The target is a SpoVT-AbrB domain-containing protein from Vulcanisaeta.

Target sequence: MTFTEEIKVGRKGLPVNELPYTIKVYINNQVLVPANLVRSLGLDKVKYVSVIMEYNGYKIEVDNVKLLRTRHTASRQFTIPKEIREKYGIRPFDNVTIHMIIPRQAPPPLKN

Starting nanobody, numbered sequentially: EVQLVESGGGLVQAGGSLRLSCVASGISVSNRLFAWYRQPPGNERDWVATIYKKIAQYADSVKGRFTVSRDNAKNTLYLQMNSLEPEDTATYYCWDVNDNIWGQGTLVTVSS

A model of the two together, with the target as the first chain:
């Protein structure tokens, strides 16, 4: 079948285990993927994702970002790219809603 | 050795249905993260659907028409494709996200 039930807005560290969820952007422009959701979606070994995010009525595809580990939990986080933040006016502490987290292969290496 | 073999592709008229199979060997399909991707002619692979345990996610372009499922007894994943459109023409791949193993693909051609 398709989607699970609607997800309640989670507080930092509370068990959010379903999509969609709404969360505040961190001061460093990162978005938490809570540990329970990482487990529920099977993302514990996933390194890259695309994210379907909603902000101020816009549906935004955040393409091919790294899922970063946190030091002391099973949670993950990703950085909202600068181009997207500038285009939509996304700032730290704004609410974003995460609708989908799509596993991706690592992008081909670019000449650094 | 983990292998994935897709089958069930073919030529179908618009409005038709097909069911794709992805038979896994060397691993159980239960409790692993799998995805279906498709590659239209001359284009990059596009995400179609993800399944982990009982949770599935779908690209907007296929939502309501495609359904992923799993048969643990046959160690097989399925993609049921209904109401096919010419834009669904592509080679369809299943992907074991955890081990980063792709099948060889099965071609679906939807004629108008």
């Amino acid at each position: 079948m398709t989607f699970t039930e609607e997800i309640k807005v989670g507080r930092k560290g509370l068990p959010v285990n379903e999509l969609p969820y709404t969360i505040k952007v961190y001061i460093n422009n990162q978005v938490l993927v809570p540990a329970n959701l990482v487990r529920s979606l099977g993302l514990d070994k996933v390194k890259y994702v695309s994210v379907i995010m909603e902000y101020n009525g816009y549906k935004i595809e955040v393409d091919n970002v790294k899922l970063l580990r946190t030091r002391h939990t099973a949670s993950r986080q990703f950085t909202i790219p600068k181009e997207i933040r500038e285009k939509y006016g996304i700032r730290p502490f704004d609410n974003v809603t995460i609708h989908m987290i799509i596993p991706r292969q690592a992008p081909p290496p670019l000449k650094n | 050795e983990v292998q994935l073999v897709e089958s069930g592709g073919g030529l179908v008229q618009a409005g038709g249905s097909l069911r794709l199979s992805c038979v896994a060997s060397g691993i159980s399909v239960s409790n692993r993260l799998f995805a279906w991707y498709r590659q239209p002619p001359g284009n990059e692979r596009d995400w179609v659907a993800t399944i982990y345990k009982k949770i599935a996610q779908y690209a907007d372009s296929v939502k309501g028409r495609f359904t992923v499922s799993r048969d643990n007894a046959k160690n097989t994943l399925y993609l049921q494709m209904n109401s096919l459109e010419p834009e669904d023409t592509a080679t369809y791949y299943c992907w074991d996200v955890n081990d980063n193993i792709w099948g060889q693909g099965t071609l679906v051609t939807v004629s108008s």

All structures and binding outcomes here are computational estimates, and none has been measured.

## Design 1: Y52Q + I55Y

If the nanobody takes on Y52Q + I55Y, its predicted engagement with the target is greatly impaired. In CDR2, Y52 rests against target S40, L41 and G42, whereas glutamine reaches only L41. The new Y55 trades target S40 for L19 and L41, and the pose shifts. Losing S40 at both positions may be the cost. The starting sequence remains the baseline.

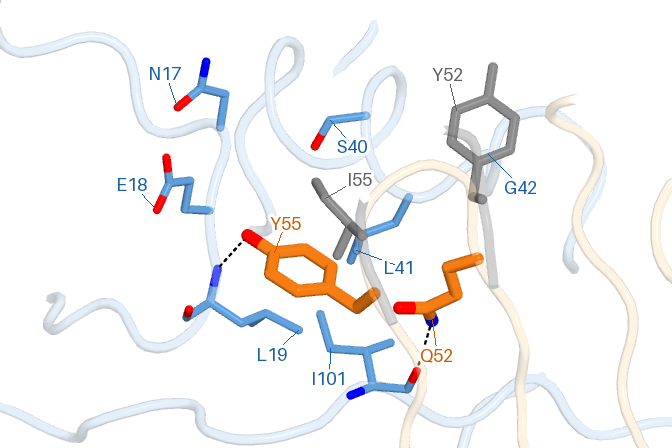
Y52Q + I55Y, with old side chains gray, new ones orange, and target residues including L19, S40 and L41 blue. Dashes in these pictures mark polar contacts in a single prediction; the discussion ignores those that don't recur across predictions.

## Design 2: R32K + Y52G + K53I + N100D

The sequence containing R32K + Y52G + K53I + N100D is predicted to bind more tightly. Glycine gives up most of the tyrosine's contact, but the pose shifts and binder residues 53 to 55 now form backbone-to-backbone hydrogen bonds with target S40. I53 also meets target G42. Removing the ring plausibly lets the loop approach, though no mutation is isolated. K32 stays off the interface, and D100 keeps the hydrogen bond to target Q105. This becomes the baseline.

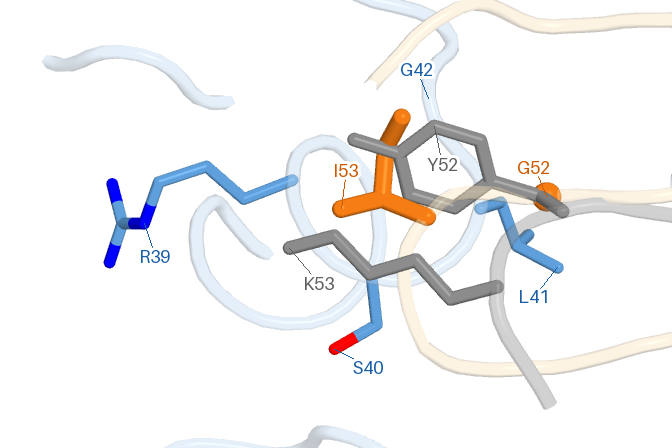
Y52G + K53I beside target R39 through G42.

## Design 3: T50Y + Q57I + Y58R + W95L

Relative to the baseline, T50Y + Q57I + Y58R + W95L is expected to be highly detrimental to binding. No reliable pose emerges, so only the old contacts offer clues. T50 and W95 both lie against target P103, and Q57 hydrogen-bonds to the backbone of target I101, something an isoleucine side chain cannot do.

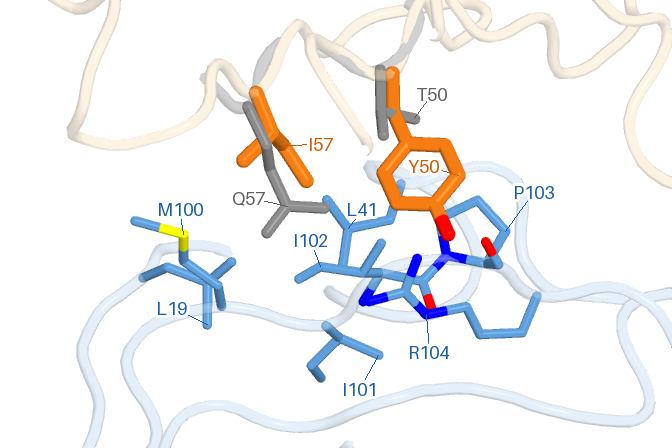
T50Y + Q57I laid onto the earlier pose, near target L19, I101 and P103.

## Design 4: G52N + I53L

Given G52N + I53L, predicted binding drops. N52 gains hydrogen bonds to the backbone of target R39 and S40, but L53 disengages and binder residues 53 to 55 lose their backbone bonds to S40. A side chain at 52 may displace a better arrangement than it provides.

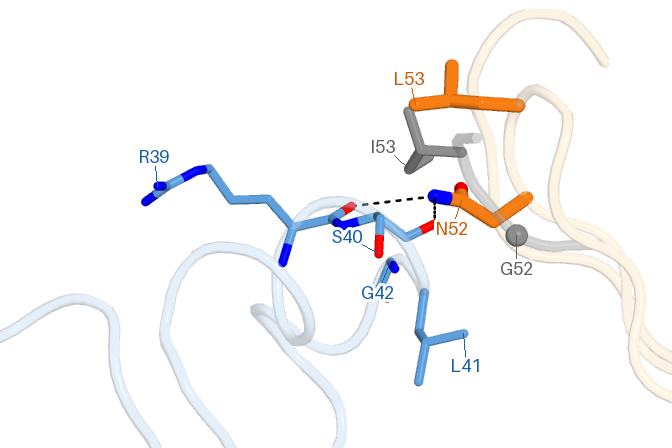
G52N + I53L next to target R39, S40 and G42.

## Design 5: N98F + D100E

With N98F + D100E, engagement is expected to be severely impaired. In CDR3, F98 sits against target K45 as asparagine did, while E100 loses the hydrogen bond to target Q105. Glutamate keeps aspartate's charge, so its extra length may be the problem, although F98 could also contribute.

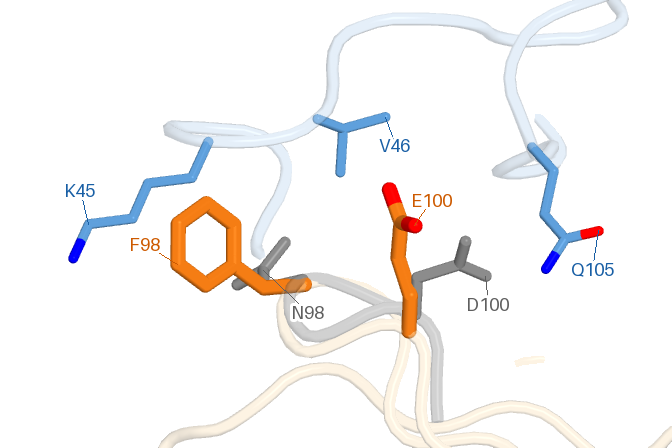
N98F + D100E with target K45, V46 and Q105.

## Design 6: L33V + I53S + V97I + D100L

The sequence containing L33V + I53S + V97I + D100L is predicted to bind far more loosely, and its placement is uncertain. Leucine cannot reproduce D100's hydrogen bond to target Q105. Reshaping L33 and V97 together may also disturb their fit around target P103.

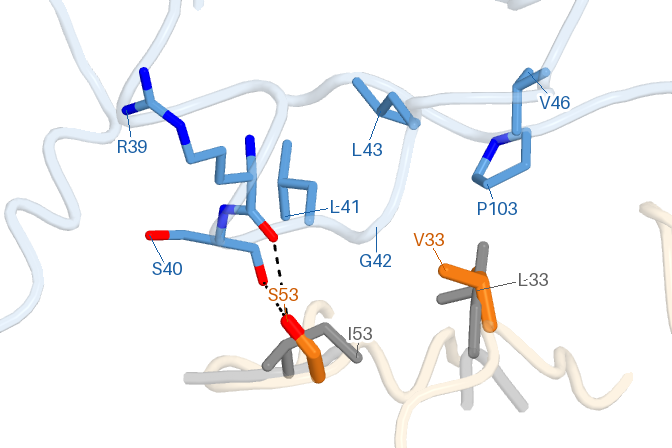
L33V + I53S with target S40, G42 and P103.

## Design 7: S30E

S30E is computed to be roughly neutral for binding. Neither serine nor glutamate makes lasting target contact from this CDR1 position, which probably explains why the added charge matters so little. The baseline keeps serine.

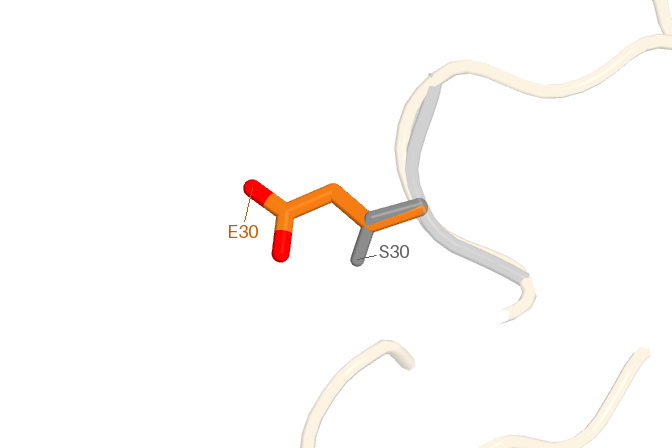
S30E, with the old binder laid onto the new pose and no target residue close enough to draw.

## Design 8: I53V + A56T

Given I53V + A56T, modelled binding rises. V53 retains the backbone bond to target S40 and now nestles against that residue instead of G42. Position 56 stays out of contact, and binder Q57 leaves target L41. The shorter valine may fit better, but its effect cannot be separated from threonine's. Both mutations join the baseline.

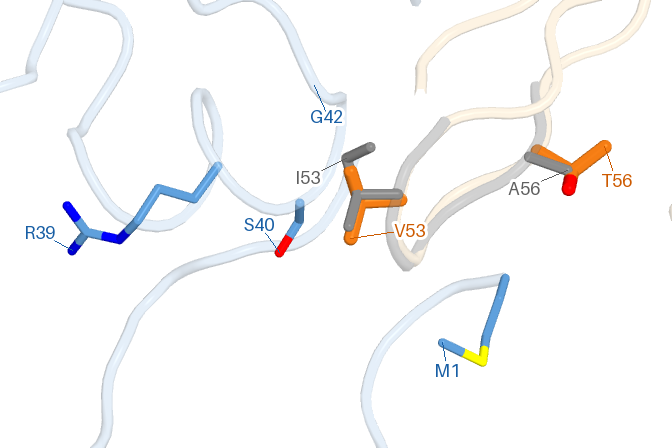
I53V + A56T with target M1, R39, S40 and G42.

## Design 9: V53Y + V97Y

If the binder takes on V53Y + V97Y, predicted engagement is badly impaired, and the complex cannot be modelled with confidence. The valines sit against target S40 and P103, respectively, where there may be too little room for aromatic rings.

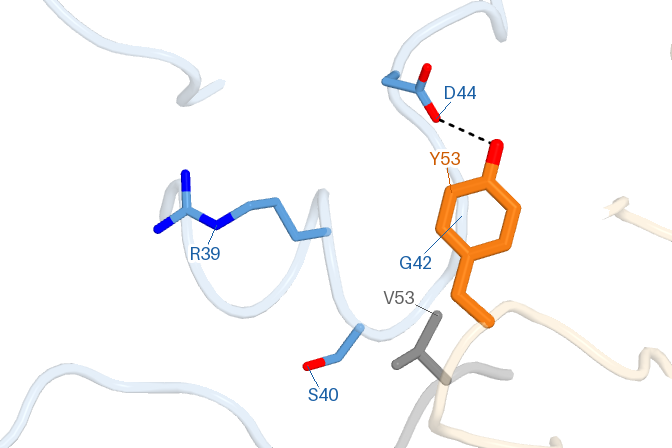
V53Y near target R39, S40, G42 and D44.

## Design 10: T56V

The sequence containing T56V is predicted to bind about as tightly as the baseline. A methyl replaces a hydroxyl, and neither residue consistently reaches the target, suggesting that the hydroxyl is dispensable. T56 stays.

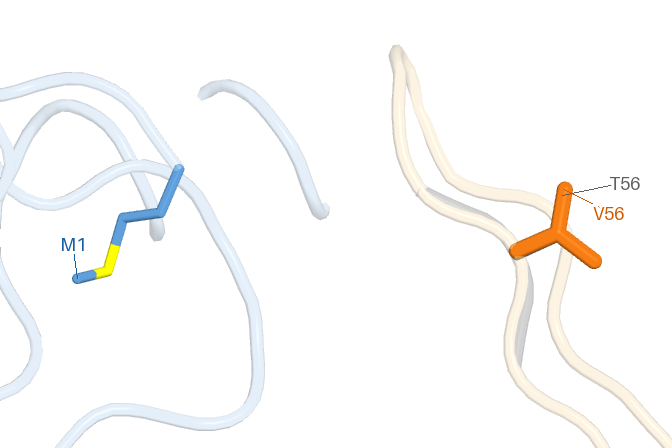
T56V with target M1.

## Design 11: L33V

L33V is expected to be detrimental to binding. In CDR1, leucine spans target G42 and P103, while valine reaches only G42. Binder D100 gains some contact with target Q105. It is tempting to blame the lost proline contact, but valine also branches closer to the backbone, and this comparison cannot separate reach from shape.

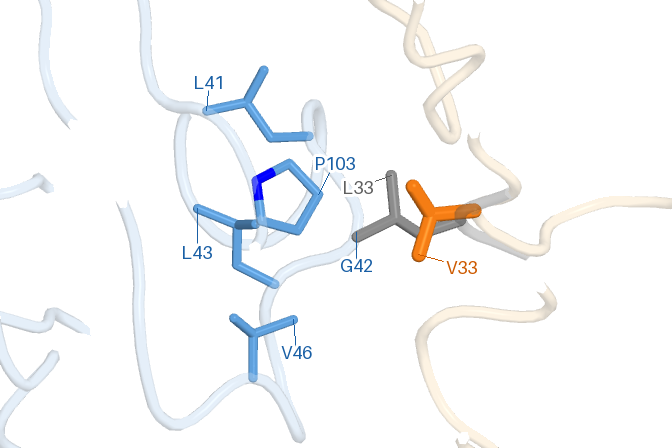
L33V near target G42, V46 and P103.

## Design 12: V53Q + N98Q

With V53Q + N98Q, computed binding drops sharply. Q53 keeps the backbone bond to target S40 but loses valine's snug contact there. N98 hydrogen-bonds to the backbone of target G42 and K45, whereas Q98 holds only G42 and lets go of K45 entirely. Glutamine may be too long at either site.

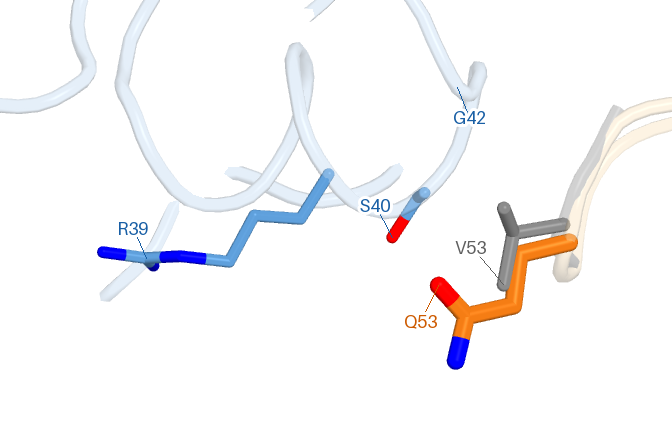
V53Q beside target R39, S40 and G42.

## Design 13: L33F + I55G + Y58F + D99S

If the binder adopts L33F + I55G + Y58F + D99S, engagement is expected to suffer greatly. There is no trustworthy pose to inspect. Glycine removes the side chain that leans on target S40 and L41, and F33 may crowd target G42 and P103. Y58 and D99 have little or no contact to lose.

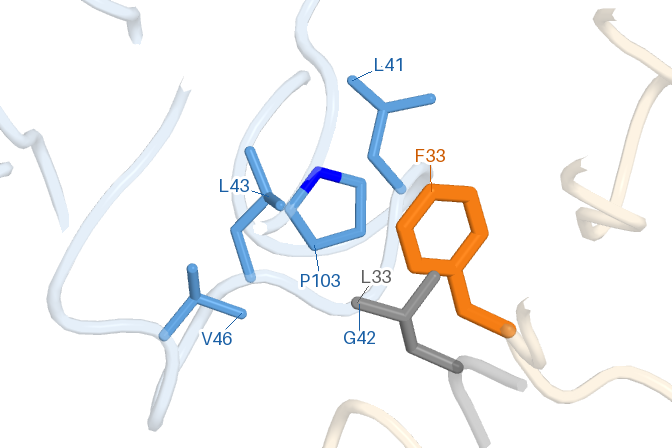
L33F with target L41, G42 and P103.

## Design 14: V53G + I55N + T56L + Q57V

The sequence containing V53G + I55N + T56L + Q57V is predicted to bind much more loosely, with no dependable placement. CDR2 loses its nonpolar side chains against target S40 and L41, along with the amide that bonds to target I101. Any of these losses could matter.

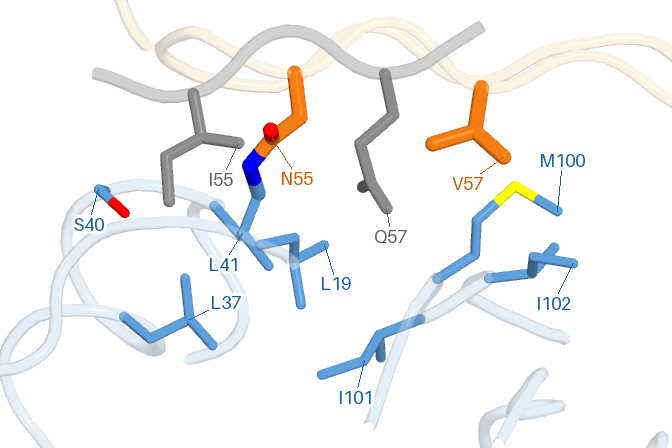
I55N + Q57V among target L19, S40, L41 and I101.

## Design 15: Y58E + N98L

Y58E + N98L is computed to hurt binding. Position 58 only grazes target M100 either way. L98 touches target K45 and V46 but forfeits asparagine's hydrogen bonds to the G42 and K45 backbone, while binder V53 slides from target S40 to G42. Nonpolar contact at 98 seems a poor substitute for those bonds.

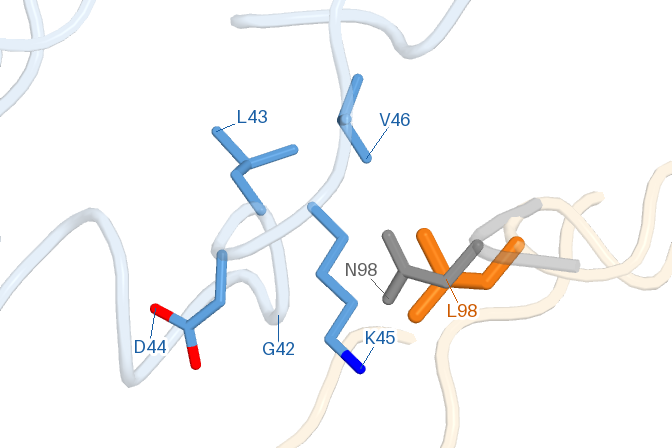
N98L alongside target G42 through V46.

## Design 16: L33F + N98D

Given L33F + N98D, predicted binding falls steeply, and the pose is unresolved. Aspartate matches asparagine in size but cannot donate hydrogen bonds to backbone carbonyls, which may matter at target G42 and K45. The bulky F33 is another suspect.

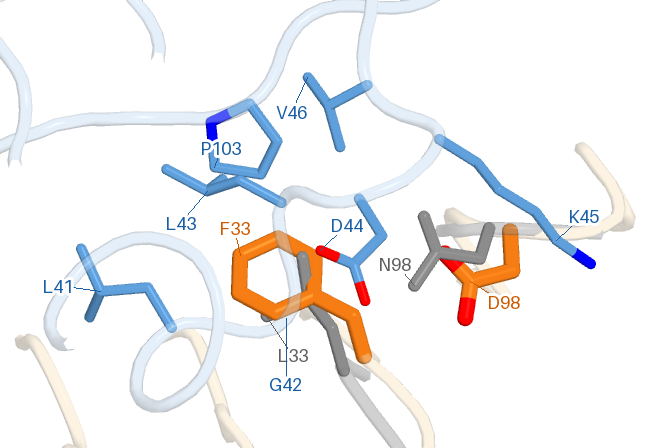
L33F + N98D with target G42, D44, K45 and P103.

## Design 17: L33A

If the binder takes on L33A, its predicted engagement is enhanced. Alanine keeps target G42 and gives up P103, just as valine did, so that loss alone cannot explain Design 11. The gains appear in CDR3: V97 meets target V46, N98 adds a hydrogen bond to the backbone of target D44, and D99 forms a salt bridge with target K45. Alanine may leave CDR3 room to settle that valine does not. The mutation is kept.

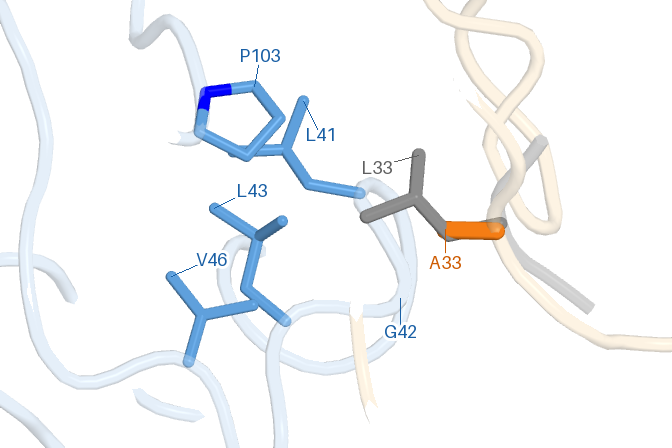
L33A near target G42, V46 and P103.

## What this target wants

Design 17 is the best overall, with a confidently modelled interface and far better predicted binding than the start. It carries R32K + L33A + Y52G + K53V + A56T + N100D.

Final sequence: EVQLVESGGGLVQAGGSLRLSCVASGISVSNKAFAWYRQPPGNERDWVATIGVKITQYADSVKGRFTVSRDNAKNTLYLQMNSLEPEDTATYYCWDVNDDIWGQGTLVTVSS

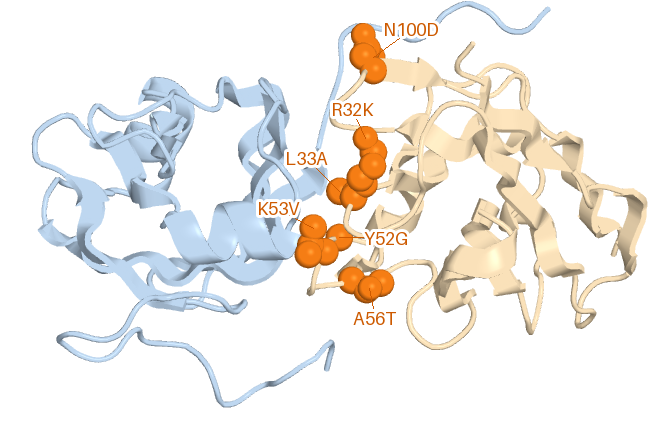
The final complex, with the target pale blue, the binder pale orange and side chains that differ from the start as orange spheres.

The predictions favor a binder that gets close to the target's backbone. Around target S40, at the end of a helix, that means glycine at binder position 52, a compact valine at 53 and a nonpolar isoleucine at 55, with the CDR2 backbone supplying the hydrogen bonds. Along the target's G42 to V46 loop, they favor a small alanine at 33 and asparagine's short amide at 98, with acidic D99 pairing with target K45.

At target M100 to Q105, the favored design keeps T50, W95 and V97 around the proline, Q57 bonded to the I101 backbone, and a short polar residue at binder position 100. Framework aromatics Y37, W47 and W102 also line this stretch, and binder D60 pairs with target K59, though no mutation tests these four.

The predictions disfavor valine at 33 and, judging only from combined mutations, aromatic rings at 33, 50, 53 or 97, replacements for I55, Q57 or N98, and a longer or nonpolar side chain at 100.